# Nanobody variants against a Parabacteroides RelE/StbE toxin

The target was a RelE/StbE family addiction module toxin from Parabacteroides.

Target sequence: MKIIWDPLVKQQIEQIFRFNQTTFGTSKAKHIVESIYQHINLLKKFPLMGTIEQNTTDWAPPYRYLVEKHCKIYYTVDKDVIYVALIWDTRQDPQKLWTILK

Starting nanobody sequence: EVQLVESGGGLVKPGGSLRLSCAASGFTFSWASMAWFRQAPGKEREFVSAITPGGGTYYADSVKGRFTISRDNAKNSLYLQMNSLRAEDTAVYYCAASEEGPDVDTRAYWGQGTLVTVSS

The two are predicted to dock like this:
């Protein structure tokens, strides 16, 4: 299994780091980011572990997501390729999510 | 030959508890990531829980707080403690294993499943 990252996901991880660094300090922020990476890397072993996003069940392939604290990590699986598309902070307006995933 | 054999399924009333076991052989258990998946009638197989060689644990939101995954490397065994069972937990539960390989060609192995029925 190969993981392909949407170019913006690295920026989203940096934003998560900076927010948590300001709020809780550098050590906690590093732990949060490391946990995100470890969770995503487990997809290489169990690519279907994420929850199917119900609004995309008719898509080919549908989106799945992992839950990491207040964030959903959206990805798809197609053959041997895992595409990590978006890290979504669930404290945001959920209507914005559907605009982004389209 | 890799074998994963689940046991511990059965009929239980809502609110009850069950403990599933998975006996593993044919690979280096202590180096594998292990998982439980389930499949309810007419539904797709879904993730329940995983545990890494380093002891990191992961849970689907629907089971978090009620289910506990654990492993015993000395016995080559994986466990799932299921508490506060609900009707929607009714499914065939599958043990899965994925060995750590150098980069790239990880294979997942699956058991035959054990049936859990939660019914009044």
């Amino acid at each position: 299994m190969k993981i392909i990252w949407d170019p913006l996901v690295k920026q989203q991880i940096e934003q998560i780091f900076r927010f948590n660094q300001t709020t809780f300090g550098t050590s906690k922020a590093k732990h949060i980011v490391e946990s995100i990476y470890q969770h995503i890397n487990l997809l290489k072993k169990f690519p279907l572990m994420g929850t199917i996003e119900q609004n995309t069940t008719d898509w080919a392939p549908p989106y799945r997501y992992l839950v990491e604290k207040h964030c959903k990590i959206y990805y798809t699986v197609d053959k041997d390729v895992i595409y990590v598309a978006l890290i979504w902070d669930t404290r945001q307006d959920p209507q914005k999510l559907w605009t982004i995933l389209k | 030959e890799v074998q994963l054999v689940e046991s511990g399924g059965g009929l239980v009333k809502p609110g009850g508890s069950l403990r599933l076991s998975c006996a593993a052989s044919g690979f280096t258990f202590s180096w594998a990531s292990m998982a439980w998946f389930r499949q309810a009638p007419g539904k797709e197989r879904e993730f329940v829980s995983a545990i890494t060689p380093g002891g990191g644990t992961y849970y689907a939101d629907s089971v978090k707080g009620r289910f506990t995954i654990s492993r015993d490397n000395a016995k080559n065994s994986l466990y799932l403690q299921m508490n506060s069972l609900r009707a929607e937990d009714t499914a065939v539960y599958y043990c899965a294993a994925s060995e750590e390989g150098p980069d790239v060609d990880t294979r997942a192995y699956w058991g035959q499943g054990t049936l859990v029925t939660v019914s009044s």

All structures and binding effects described here were computed, and only experiments could confirm them.

Round 1. Y58L, in the binder's CDR2, gave weaker predicted binding than the starting design, which served as the first reference. Tyr58 had rested against His39 and Leu42 on a target helix. The variant could not be placed reliably, but leucine may have been too short to replace the ring.

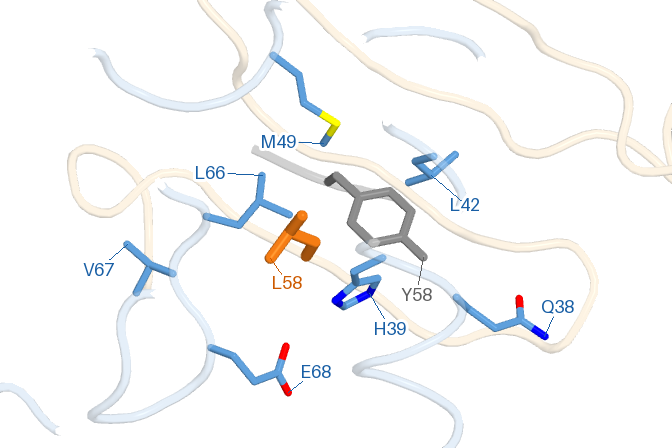
Y58L with target Gln38, His39, Leu42 and Met49, showing the old side chain in gray, the new in orange and target residues in blue. Each close-up shows one of several predicted models, with close polar atoms joined by dashes; the text counts only contacts that most of the models share.

Round 2. A35W+E100W also weakened predicted binding. Ala35 in CDR1 had touched target Phe46, and Glu100 in CDR3 had formed a salt bridge with target Lys45. No dependable complex emerged, so crowding and loss of the charge pair were both possible causes.

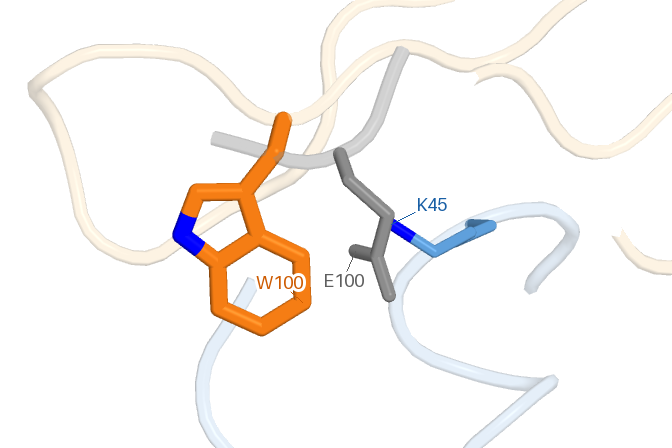
E100W beside target Lys45, with the variant overlaid on the reference pose.

Round 3. With S33A+G56K, predicted binding was stronger, and this variant became the reference. In CDR1, Ala33 kept the serine's contacts with target Lys45 and Phe46. In CDR2, Lys56 formed hydrogen bonds to target Ser35 and Gln38, where glycine had made no lasting contact. The long lysine's reach offered a plausible explanation, although neither edit was tested alone.

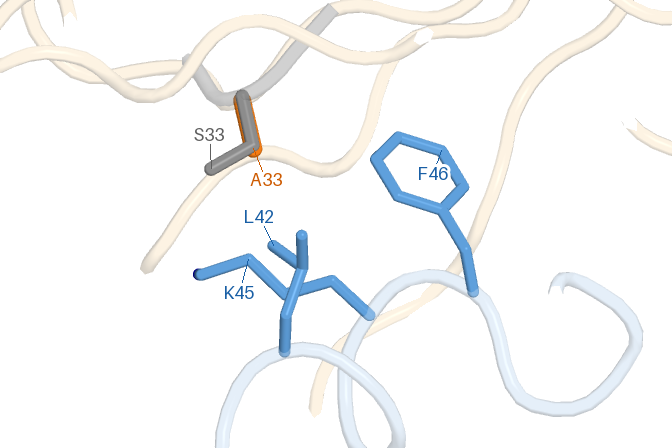
S33A with target Leu42, Lys45 and Phe46.

Round 4. A33D+Y58F left predicted binding weaker than that of the new reference. Binder Ala33 had lain against target Lys45 and Phe46, and Tyr58 against target His39 and Leu42. The variant's placement was uncertain. A carboxylate beside the target's phenyl ring could have been costly, as could removal of the tyrosine hydroxyl.

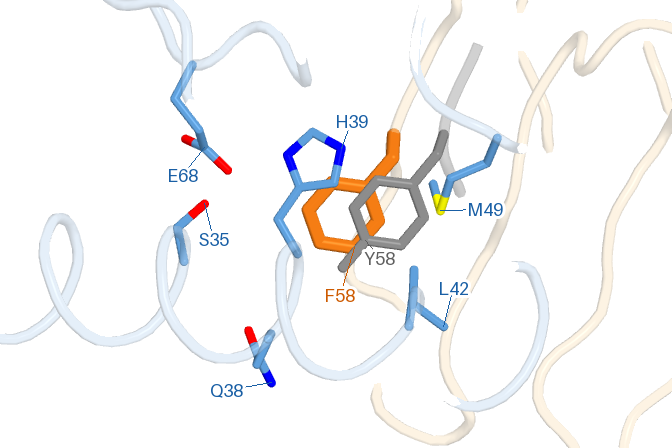
Y58F with target Gln38, His39, Leu42 and Glu68.

Round 5. A33F+A35V made predicted binding much weaker. Both CDR1 alanines had contacted target Phe46, and enlarging them together left no credible binding arrangement. Their methyl groups probably allowed a close approach that larger side chains obstructed.

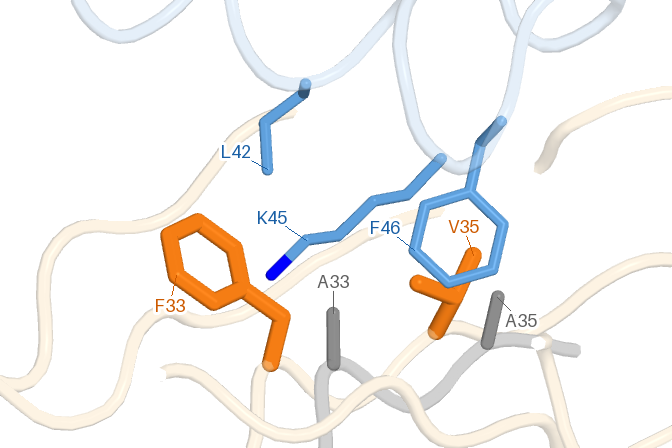
A33F+A35V with target Leu42, Lys45 and Phe46.

Round 6. After M34W+K56S, predicted binding was far weaker. Met34 in CDR1 had only grazed target Phe46, whereas Lys56 had bonded to target Ser35 and Gln38. The new contacts could not be established. Serine may have fallen short of those partners, or tryptophan may have disturbed the nanobody's own packing.

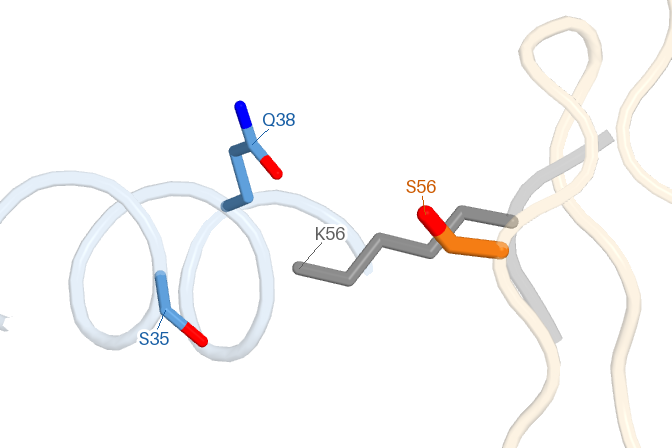
K56S with target Ser35 and Gln38.

Round 7. A35R+A96S weakened predicted binding sharply. Binder Ala35 had sat against target Phe46, with Ala96 of CDR3 at the fringe of the same residue. Although the modelled complex was unreliable, a long, charged arginine seemed poorly suited to this close, nonpolar contact.

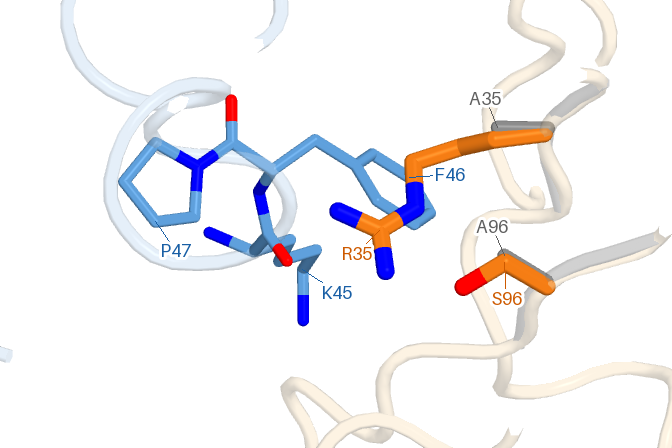
A35R+A96S overlaid on the reference pose, with target Lys45, Phe46 and Pro47.

Round 8. The CDR3 pair A97Y+E100L produced much weaker predicted binding. Ala97 had scarcely reached target Phe46, and Glu100 had paired with target Lys45. Leucine could not supply that salt bridge, and tyrosine added considerable bulk, but without a trustworthy structure the cause remained open.

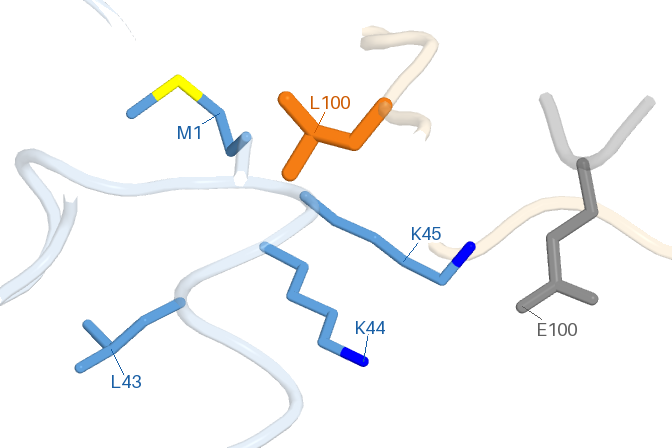
E100L superimposed on the reference pose, with target Met1, Leu43, Lys44 and Lys45.

Round 9. V104G+A108L, also in CDR3, made predicted binding much stronger, and both edits entered the reference. Ala108 had only brushed target Lys45, whereas Leu108 settled against target Phe46. Binder Val104 had shared a backbone hydrogen bond with target Met1 in the starting design, but by this round neither it nor its replacement held a steady contact. Elsewhere, binder Ser98 gained a hydrogen bond to the backbone of target Lys45, while Glu100 lost its packing and salt bridge with that lysine. Added nonpolar contact with Phe46 was a likely benefit, though glycine may also have helped the loop adjust.

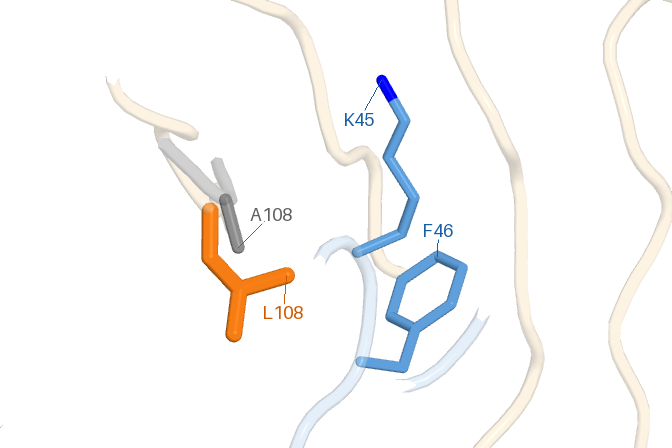
A108L with target Lys45 and Phe46.

Round 10. T106D strengthened predicted binding further and was carried forward. Thr106 in CDR3 had hydrogen-bonded to the backbone of target Lys44 and leaned on target Lys45. Aspartate exchanged these contacts for a salt bridge with Lys45, apparently supplying the charge partner that binder Glu100 had ceased to provide.

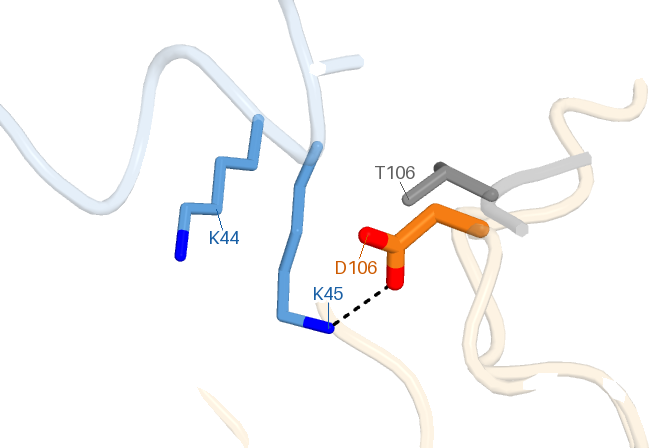
T106D with target Lys44 and Lys45.

Round 11. With Y58F+L108V, predicted binding became much weaker. Binder Phe58 still lay against target His39 and Leu42 and also met Gln38, but the shorter Val108 only skimmed target Lys45 and Phe46. Binder Ala50 lost its contact with Phe46, and Lys56 its hydrogen bond to Gln38. Two conservative edits thus appeared to loosen the interface beyond their own positions.

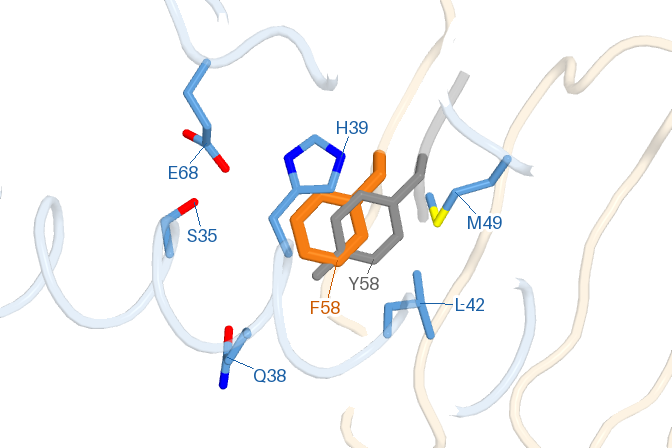
Y58F with target Ser35, Gln38, His39 and Leu42.

Round 12. A33I+D105F led to far weaker predicted binding. Binder Ala33 had fitted against target Lys45 and Phe46, while Asp105 in CDR3 had made only marginal contact with target Met1. The variant found no convincing orientation. Crowding at position 33 would agree with rounds 4 and 5, though each included a second edit.

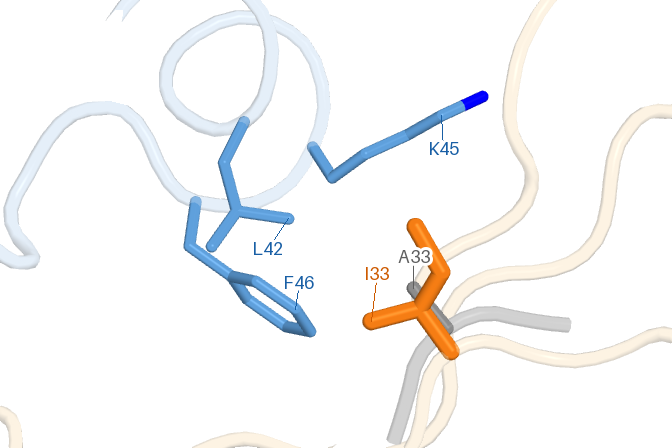
A33I with target Leu42, Lys45 and Phe46.

Round 13. S98W alone was enough to weaken predicted binding greatly. Ser98 in CDR3 had nestled against target Lys45 and Phe46 and hydrogen-bonded to the lysine's backbone. The variant could not be positioned with confidence, but the large indole probably sacrificed that bond and overfilled the space.

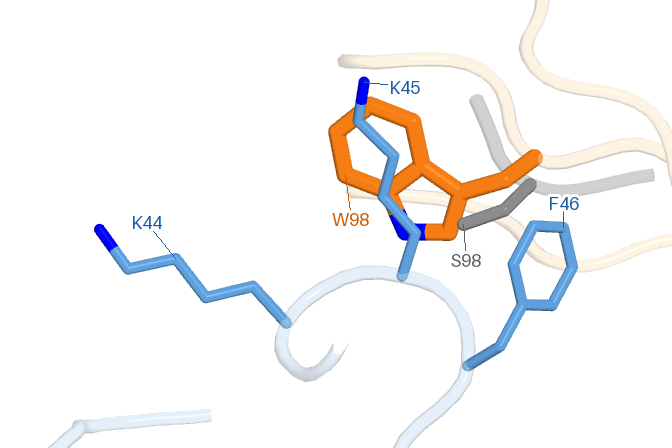
S98W with target Lys44, Lys45 and Phe46.

Round 14. For A50V+Y58Q, both in CDR2, predicted binding was much weaker. Val50 contacted target Phe46 as alanine had. Gln58 stayed against target His39 and added a hydrogen bond to it, but lost the tyrosine's contact with target Leu42. The new bond seemingly could not offset the missing ring, the extra bulk of valine, or both.

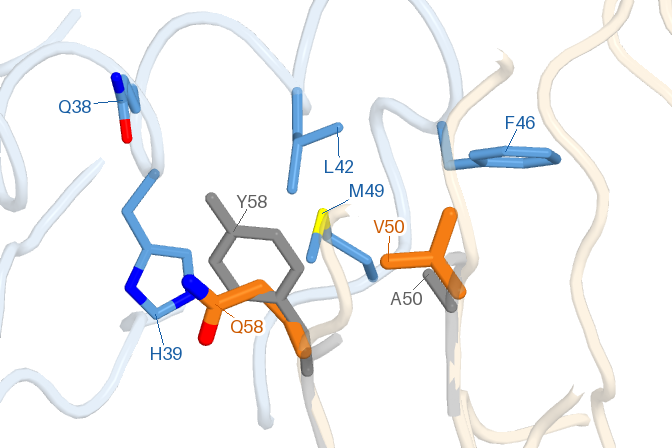
A50V+Y58Q with target His39, Leu42 and Phe46.

Round 15. G101L+D103S left predicted binding essentially unchanged, and the reference was retained. Neither CDR3 position engaged the target consistently before or after the edits, which probably explained their tolerance of changes in size and charge.

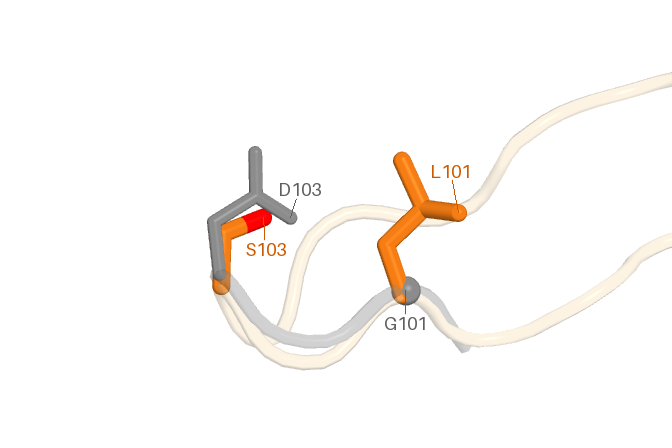
G101L+D103S, with no target residue near enough to be drawn.

Round 16. Y58R+D106E resulted in far weaker predicted binding. Binder Arg58 lay against target His39, hydrogen-bonded to it and to the backbone of target Ser35, and formed a salt bridge with target Glu68, but no longer packed against Leu42. Binder Glu106 kept the salt bridge to target Lys45 and added packing against Lys44 and Lys45. The extra contacts did not account for the outcome; lost aromatic packing or a poorer fit of the longer acid may have outweighed them.

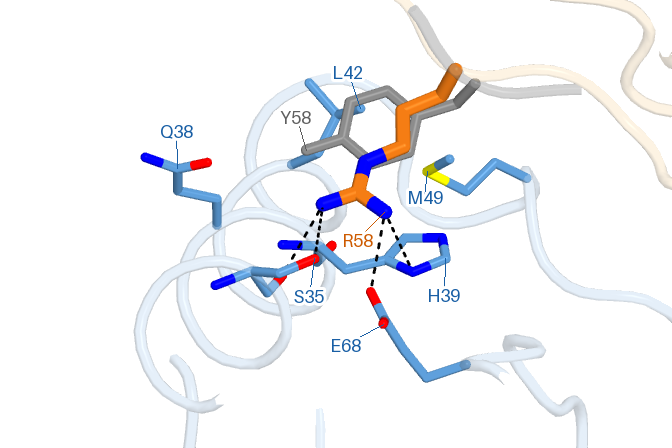
Y58R with target Ser35, His39, Leu42 and Glu68.

Round 17. The single edit L108F made predicted binding much weaker. Binder Phe108 contacted target Phe46 as leucine had, and Asp106 gained packing against target Lys45, so the contacts offered no clear explanation. A rigid, flat ring may have fitted less well than a branched aliphatic chain.

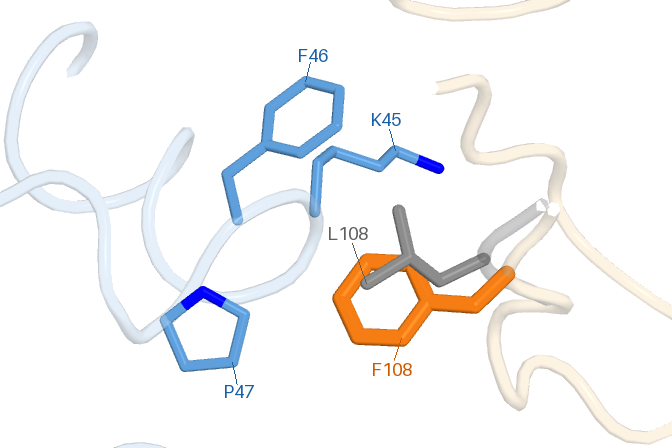
L108F with target Lys45, Phe46 and Pro47.

Round 18. Y58N+A96L likewise gave far weaker predicted binding. Binder Tyr58 had covered target His39 and Leu42, and Ala96 had lightly touched target Phe46. With no reliable model of the variant, either the loss of the ring or crowding by leucine could have been responsible.

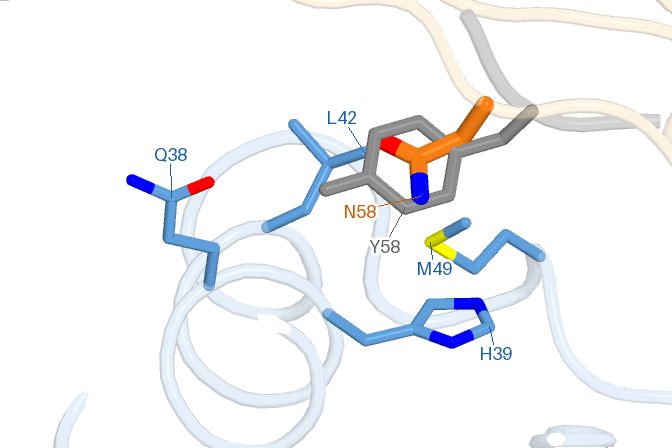
Y58N with target Gln38, His39, Leu42 and Met49.

The best design overall was the reference set in round 10. It carried S33A+G56K+V104G+T106D+A108L, had a confidently modelled interface, and showed much stronger predicted binding than the start.

Final nanobody sequence: EVQLVESGGGLVKPGGSLRLSCAASGFTFSWAAMAWFRQAPGKEREFVSAITPGGKTYYADSVKGRFTISRDNAKNSLYLQMNSLRAEDTAVYYCAASEEGPDGDDRLYWGQGTLVTVSS

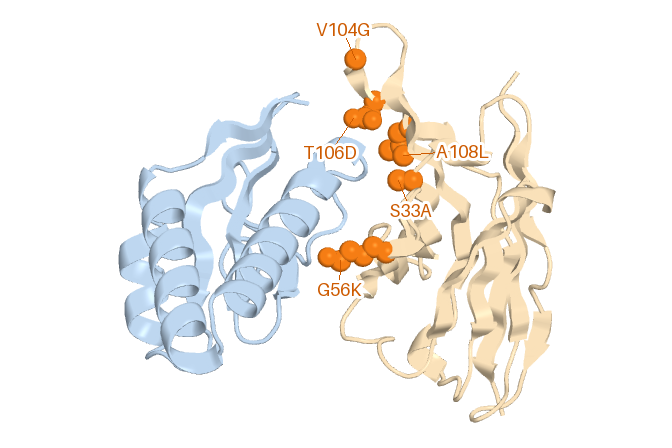
The whole final complex, with the target in pale blue, the binder in pale orange and side chains that differ from the start as orange spheres.

The predictions favored a binder that fitted closely around the target loop bearing Lys45 and Phe46. Small binder residues, Ala33, Ala35, Ala50 and Ser98, met Phe46, with framework Phe37 and CDR3 Leu108 supplying larger nonpolar surfaces. Target Lys45 was held through its backbone by Ser98 and through its charge by Asp106. Along the target helix, the preferred partners were binder Tyr58 against His39 and Leu42, and a long hydrogen-bond donor, Lys56, reaching Ser35 and Gln38. Framework Phe47 and Asp61 contacted target Met49 and Val67, respectively, but were never varied.

The predictions disfavored tryptophan at binder position 98, phenylalanine at 108 and leucine at 58, each tested alone. Paired edits also argued, less directly, against bulk or charge at 33 and 35, shorter side chains at 56 and 108, and every other replacement tried for Tyr58, even those that added polar contacts.